User: An arginine on a strand of this target offers hydrogen bonds beside a patch of nonpolar side chains. How does a 65-residue minibinder use that site? The target is maleylacetoacetate isomerase/maleylpyruvate isomerase from Pseudomonadota.

Target sequence: MSTLALYTYFRSSAAYRVRIALNLKGLTAEQVPVHLLRDGGEQLKPGYLELNPQGQLPTLAVIDDAVGGSRHLLTQSLAIVEYLEEVHPTPALLPTDPIARAQARAVALAIACDIHPLNNLRVQKYLKGEMGVDEERAGRWVRHWMETGLAAVEAMVKPHAGRFCFGDTPGLADLVLVPQMFNARRFNADLGACPTLVAIDAAASALPAFADAAPERQADAPA

Starting binder: NELDPNSPAGRRLRRVKIAVLLFRPPDTSPAGLDALYERVRDHRDTFGVDVDRALFDRALAAANQ

In silico complex, binder last:
Amino acid sequence: MSTLALYTYFRSSAAYRVRIALNLKGLTAEQVPVHLLRDGGEQLKPGYLELNPQGQLPTLAVIDDAVGGSRHLLTQSLAIVEYLEEVHPTPALLPTDPIARAQARAVALAIACDIHPLNNLRVQKYLKGEMGVDEERAGRWVRHWMETGLAAVEAMVKPHAGRFCFGDTPGLADLVLVPQMFNARRFNADLGACPTLVAIDAAASALPAFADAAPERQADAPA
Amino acid sequence: NELDPNSPAGRRLRRVKIAVLLFRPPDTSPAGLDALYERVRDHRDTFGVDVDRALFDRALAAANQ
């Protein structure tokens, strides 16, 4: 018997990526909520730091349930998705062509490395606390980097787009994009320069794998 | 109701079960299980759940199924 357990928070964009990937692969993981706001952030408490020293979500536990069985803690949402792709290669999240694979990964990395980190909760806390940035200016920071980054992602995706980022099958780029689009709307970013991404987000969000992973559908979402 | 996996009580039981599975040592003697209880209880900040011995015992039973 084996167990997958996902340490998650309903509004964590990176955890959201892994929820979509699990659904696309037809895998079930136990959801272990880690509240990012309660008591200054449960992800920063010693118990969670023992599991993930970065103090970030997600963490995927891969457990052999037998006494003395193996226990592995996987961190970084893109590394987790690559792991799931390697051990469950069908349905594929990446194209077969090596150039197309690189292009799909570039879209995912542009979001995960260059957009999402700049609008992360820990950056916001540091801006407002240590740097004394007021709420209005902190909001402008988030919108600026989302809008700038997504305009570039729009241009990167447009030559390949079908119903989804890379043709008519949802994959790695889509499962990273949809959580970023959710945050962009939550922070009132202007998406007028991103009609291709808006259309893809709508199409992907209509699929059960994406819809079921949405923040408002999670057991830890506020009523 | 802990038997309902979608209830607050059911979710609480499953969180403790995951901690049991993650930290369970090869030594399942009474002393080994007492040490596991203390480890799971002290890990509670990650789970946001107060873990008494009764909850731990139910989670351990669930992990052994």

Expert: That arginine, Arg71, hydrogen-bonds to the binder's backbone at Leu21, Leu22 and Arg24, where helix 1 runs into a loop. Helix 1 lies across the target's strands, while helix 2 meets the target around Gly47 and Leu51. All structures and outcomes here are predictions, with no binding measurements behind them.

User: What does the first trial, L21F+T28V, do?

Expert: It is predicted to diminish binding sharply. Binder Leu21 sits against target Ile63 and Asp65, and binder loop residue Thr28 against target Val67, but the variant cannot be placed reliably. A phenyl ring may be too bulky at 21, though either swap could be responsible.

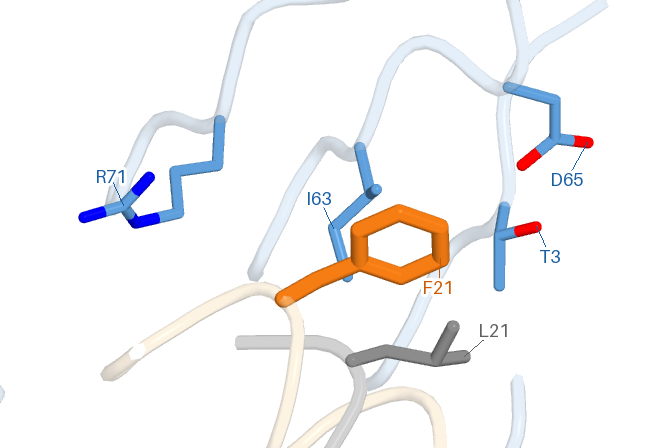
L21F beside target Thr3, Ile63, Asp65 and Arg71, with the old side chain gray, the new one orange and target residues blue. Throughout, dashed lines are the polar contacts of just the one model drawn; the discussion ignores those that don't recur across predictions.

User: And F23M+F47H?

Expert: This variant is predicted to bind worse. Binder Phe23 in helix 1 covers target Leu51, and Phe47 in helix 2 meets target Tyr7 and Val32. After the swaps, the binder's position is uncertain. Flexible methionine and polar histidine may cover those nonpolar surfaces less well.

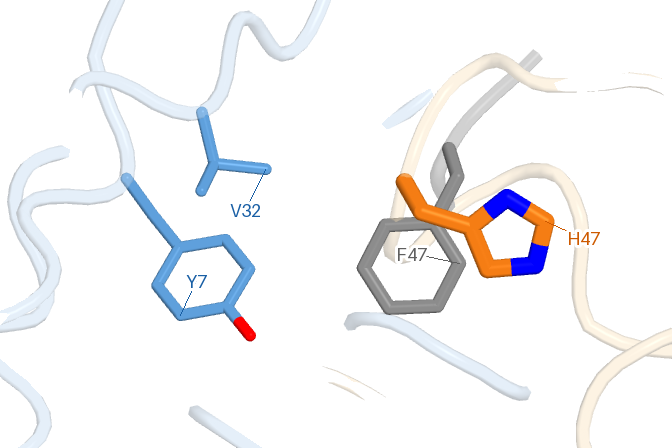
F47H with target Tyr7 and Val32.

User: How does R14Y+L22A fare?

Expert: The modelled interface deteriorates badly, with no dependable binding arrangement. In helix 1, tyrosine cannot keep Arg14's salt bridge to target Glu30, and alanine lacks Leu22's reach toward target Ile63, Arg71 and Leu73. Either loss could matter.

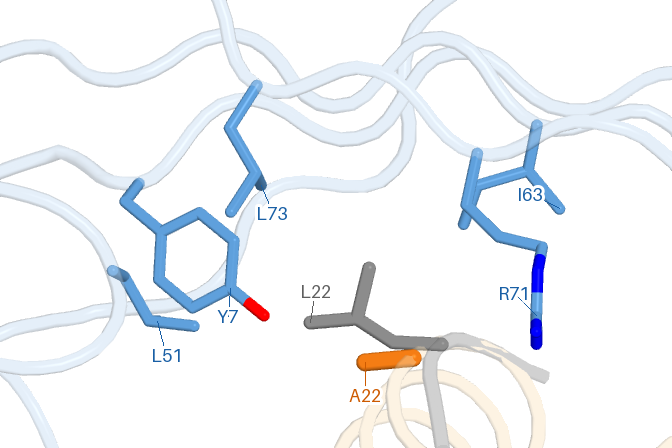
L22A, with the designs superimposed, near target Tyr7, Leu51, Ile63, Arg71 and Leu73.

User: What about L22K+F23L?

Expert: Predicted binding is far worse, and again no clear placement emerges. Lysine would bring a positive charge to binder Leu22's largely nonpolar seat beside target Arg71, while leucine offers target Leu51 less surface than binder Phe23 does. Both are plausible costs.

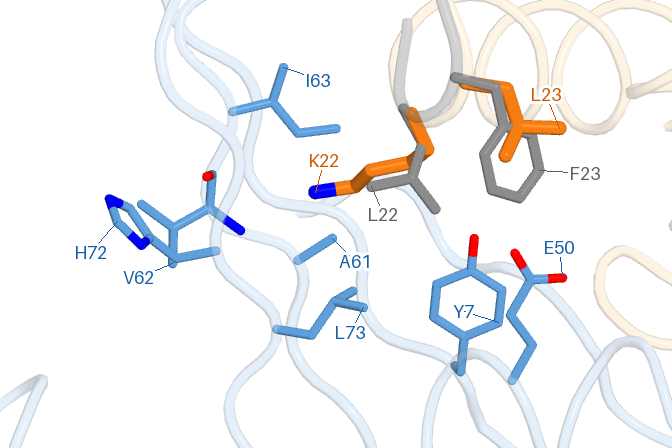
L22K+F23L, with the designs superimposed, near target Tyr7, Glu50, Ile63 and Leu73.

User: What happens with R24M?

Expert: This single swap is predicted to diminish binding greatly. Binder Arg24 rests on target Val67 and hydrogen-bonds to the backbone of target Asp65. Methionine is long too, but its side chain cannot donate that bond, which may be why the variant finds no convincing position. The starting binder remains the working design.

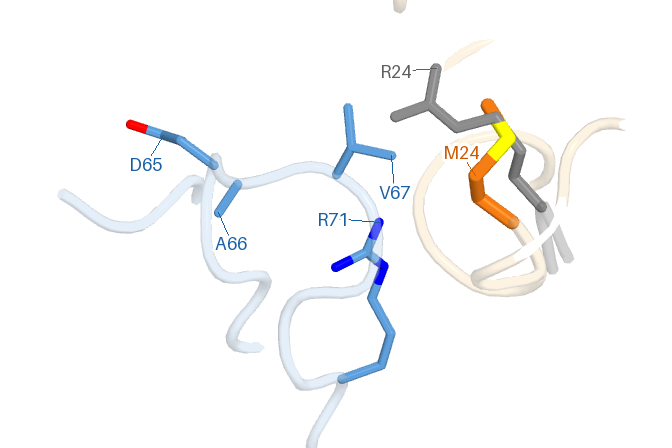
R24M with target Asp65, Ala66, Val67 and Arg71.

User: And D45T?

Expert: The modelled interface improves, so Thr45 joins the working design. In helix 2, Asp45 only grazes target Glu42, whereas threonine sits against target Gly47. Removing a negative charge near glutamate may let the helix settle differently. Binder Phe47 gains target Val34 and Glu42, and binder His43 gains target Glu50, although binder Thr46 lets go of target Tyr48.

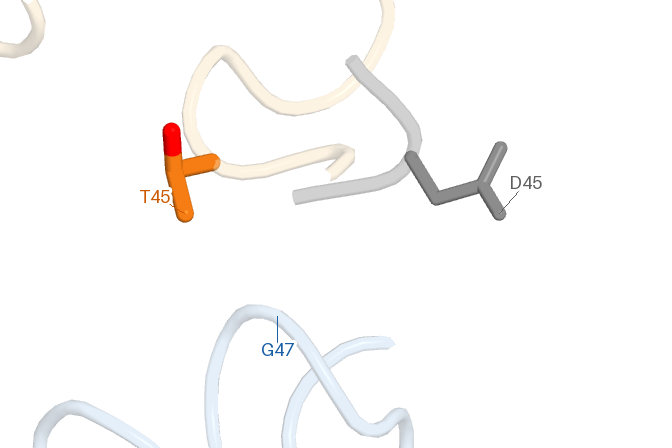
D45T, with the designs superimposed, beside target Gly47.

User: What comes of V16A+F47M?

Expert: The pair is predicted to bind worse. Binder Phe47 now spans target Tyr7, Val32, Val34, Glu42, Tyr48 and Leu51, and methionine retains only Tyr7. Binder Ile18, Leu22 and Thr28 also lose some packing. Position 16 in helix 1 has no lasting target contact either way, but the swaps' effects are not separated here.

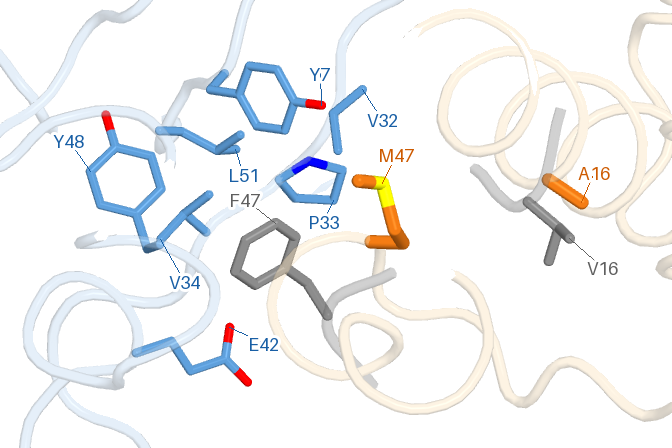
V16A+F47M with target residues including Tyr7, Val32, Glu42 and Tyr48.

User: How about R15Q+F47M?

Expert: This combination is predicted to boost binding, and both swaps carry forward. In helix 1, Arg15 touches target Pro33, while glutamine reaches Val32 as well. Binder Met47 keeps target Glu42 and Tyr48. Binder His43 trades packing on target Glu50 for Leu51 and bonds to target Gly47's backbone, as binder Thr45 leaves Gly47. Methionine appears in both a loss and a gain, so its value may depend on the accompanying swap.

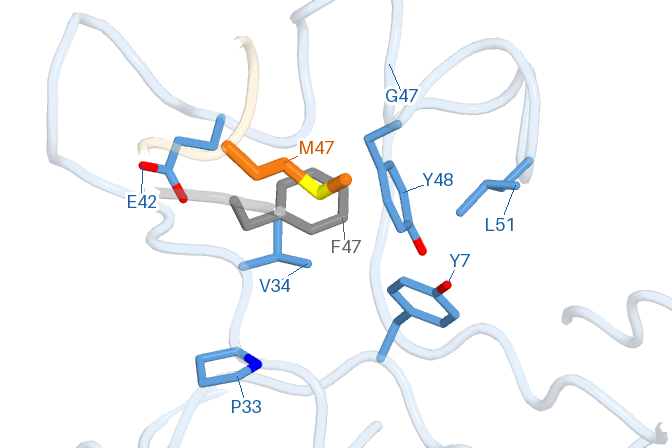
F47M with target residues including Tyr7, Glu42, Tyr48 and Leu51.

User: What does L21I+M47G do?

Expert: The modelled interface deteriorates greatly. Binder Leu21 touches target Thr3, Ile63 and Asp65, whereas isoleucine, branching nearer the backbone, keeps just Ile63 and the bond to Arg71. Binder Gly47 gives up methionine's packing and merely brushes target Pro33, Arg38 and Glu42. Thinner packing on both helices may explain it.

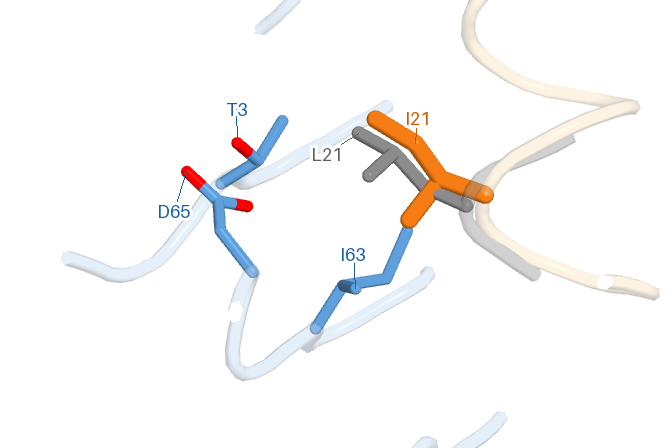
L21I with target Thr3, Ile63 and Asp65.

User: And P26N+H43F?

Expert: It is predicted to bind better and becomes the working design. In the binder's loop, Pro26 hardly reaches target Val67, while asparagine hydrogen-bonds to target Gly68's backbone. Binder Phe43 gives up histidine's bonds to target Gly47 and Glu50, but still lies against Gly47 and Leu51 and adds Tyr7, surroundings that plausibly suit a nonpolar ring. Binder Leu22 also gains target Tyr7, although some contact with target Pro33 and Arg71 goes. Neither swap can take sole credit.

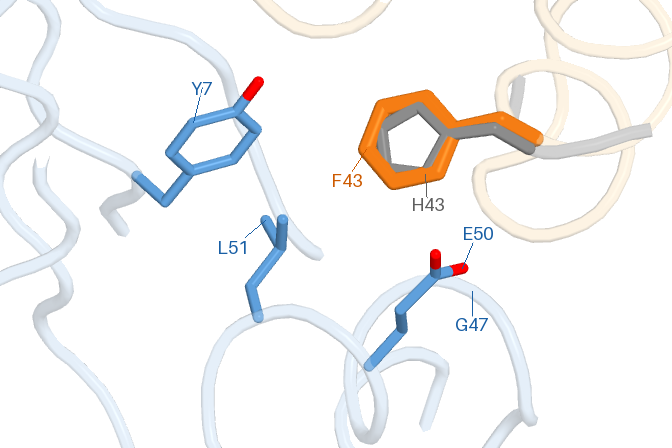
H43F with target Tyr7, Gly47, Glu50 and Leu51.

User: What about L3S+T45G?

Expert: Predicted binding is about the same, so the working design stays. Neither binder position 3, in the opening loop, nor 45 holds a steady target contact before or after.

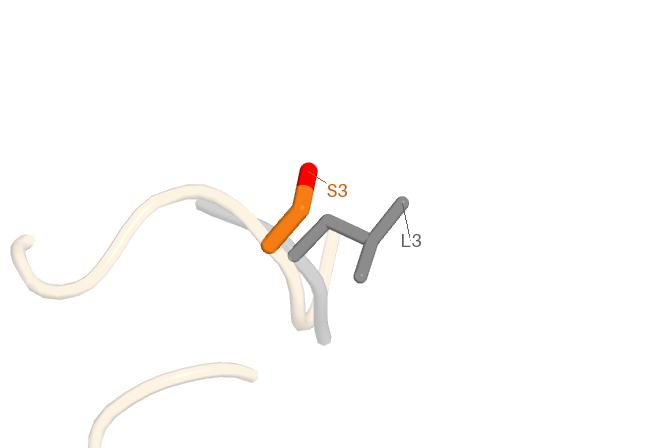
L3S, with no target residue close enough to draw.

User: And L3S alone?

Expert: It is predicted to bind far worse. Neither leucine nor serine engages the target here. Elsewhere, binder Arg11, Leu22 and Asn26 lose target Ala219, Tyr7 and Gly68 respectively, while packing appears on target Leu73, Leu51 and Val67. The contacts do not explain so large a drop, especially as the swap is tolerated alongside T45G.

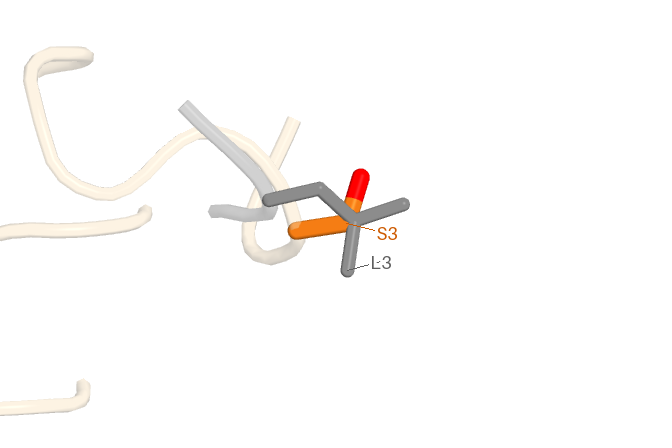
L3S in close-up, with no target residue nearby.

User: How does V16A+T45G fare?

Expert: The modelled interface holds level, and neither swap is kept. Both trim binder side chains that lack persistent target contacts, and the replacements make none.

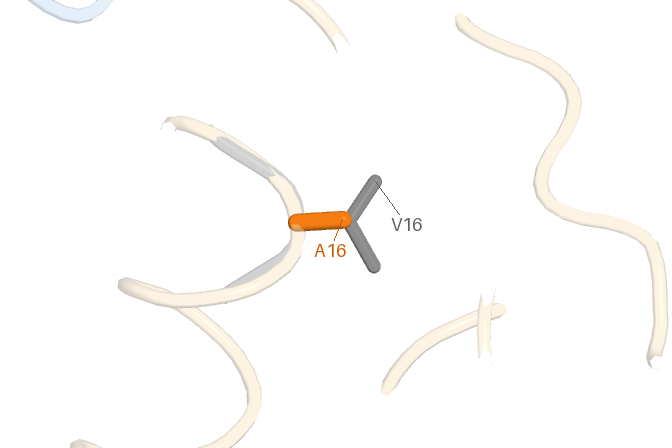
V16A, with no target residue in drawing range.

User: What happens with L22F+F43H?

Expert: Together they are predicted to diminish binding severely. Binder Phe22 keeps target Ile63 and adds packing on Arg71 and Leu73, while binder His43 recovers its bonds to target Gly47 and Glu50. Both positions, however, lose target Tyr7. Covering that ring may be worth more than the added contacts.

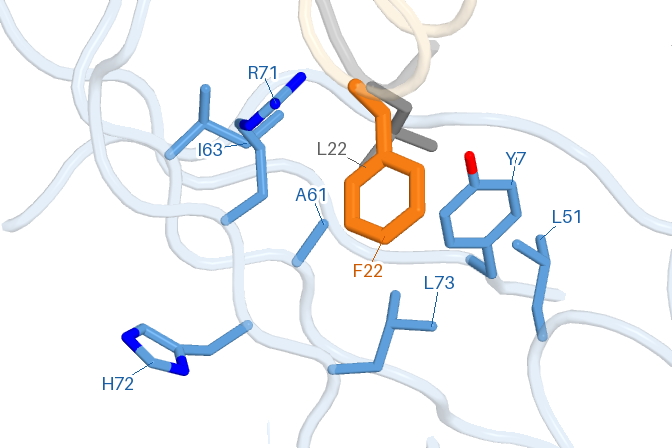
L22F with target residues including Tyr7, Ile63, Arg71 and Leu73.

User: And A62L?

Expert: Expected binding barely changes, and the swap is not retained. Neither side chain at this helix 3 position engages the target. Binder Asn26 loses its bond to target Gly68, suggesting that bond is dispensable.

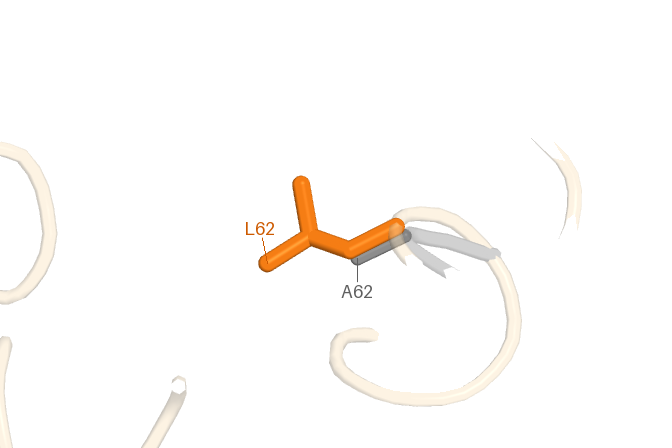
A62L, with no target residue near enough to show.

User: What does V16A do by itself?

Expert: Predicted binding is essentially unchanged, so binder Val16 stays. Neither residue has a steady target contact. This hints that V16A alone does not account for the V16A+F47M result, although the surrounding design differs.

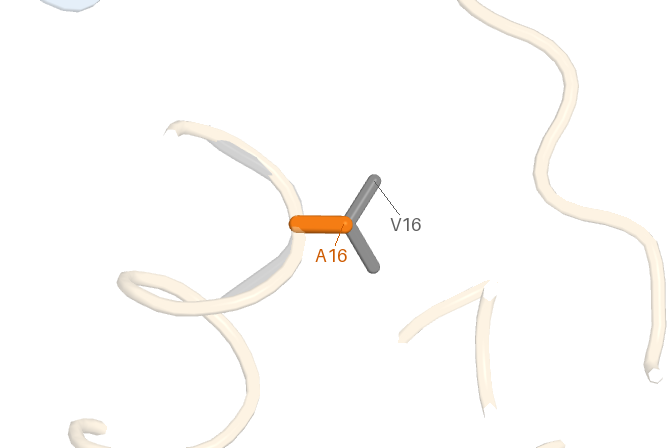
V16A in close-up, with no target residue nearby.

User: Which design is best overall?

Expert: The one carrying R15Q+P26N+H43F+D45T+F47M. It is predicted to bind far better than the start, with a confidently modelled interface.

Final binder: NELDPNSPAGRRLRQVKIAVLLFRPNDTSPAGLDALYERVRDFRTTMGVDVDRALFDRALAAANQ

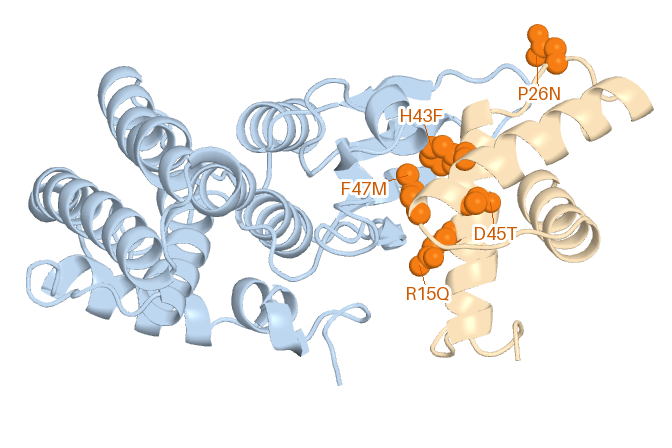
The whole final complex, with the target pale blue, the binder pale orange and side chains that differ from the start as orange spheres.

User: What does this target want from a binder?

Expert: The predictions favor aliphatic side chains along helix 1: Ile18 on target Ala5 and Val32, Leu21 on target Thr3 and Ile63, and Leu22 on target Tyr7 and Ile63, with Gln15 also meeting target Val32. In the following loop they favor Arg24, which bonds to target Asp65's backbone while the binder's own backbone engages target Arg71.

On helix 2 they favor nonpolar cover for target Tyr7, supplied by Phe43 and Met47, and an uncharged residue over aspartate at 45. Binder Arg14 and Arg39 add salt bridges to target Glu30 and Glu50.

They argue against methionine at binder position 24 and, for unclear reasons, L3S alone. On the weaker evidence of paired swaps, they also disfavor reshaping Leu21, putting a small, charged or aromatic residue at 22, returning histidine to 43, and placing histidine or glycine at 47.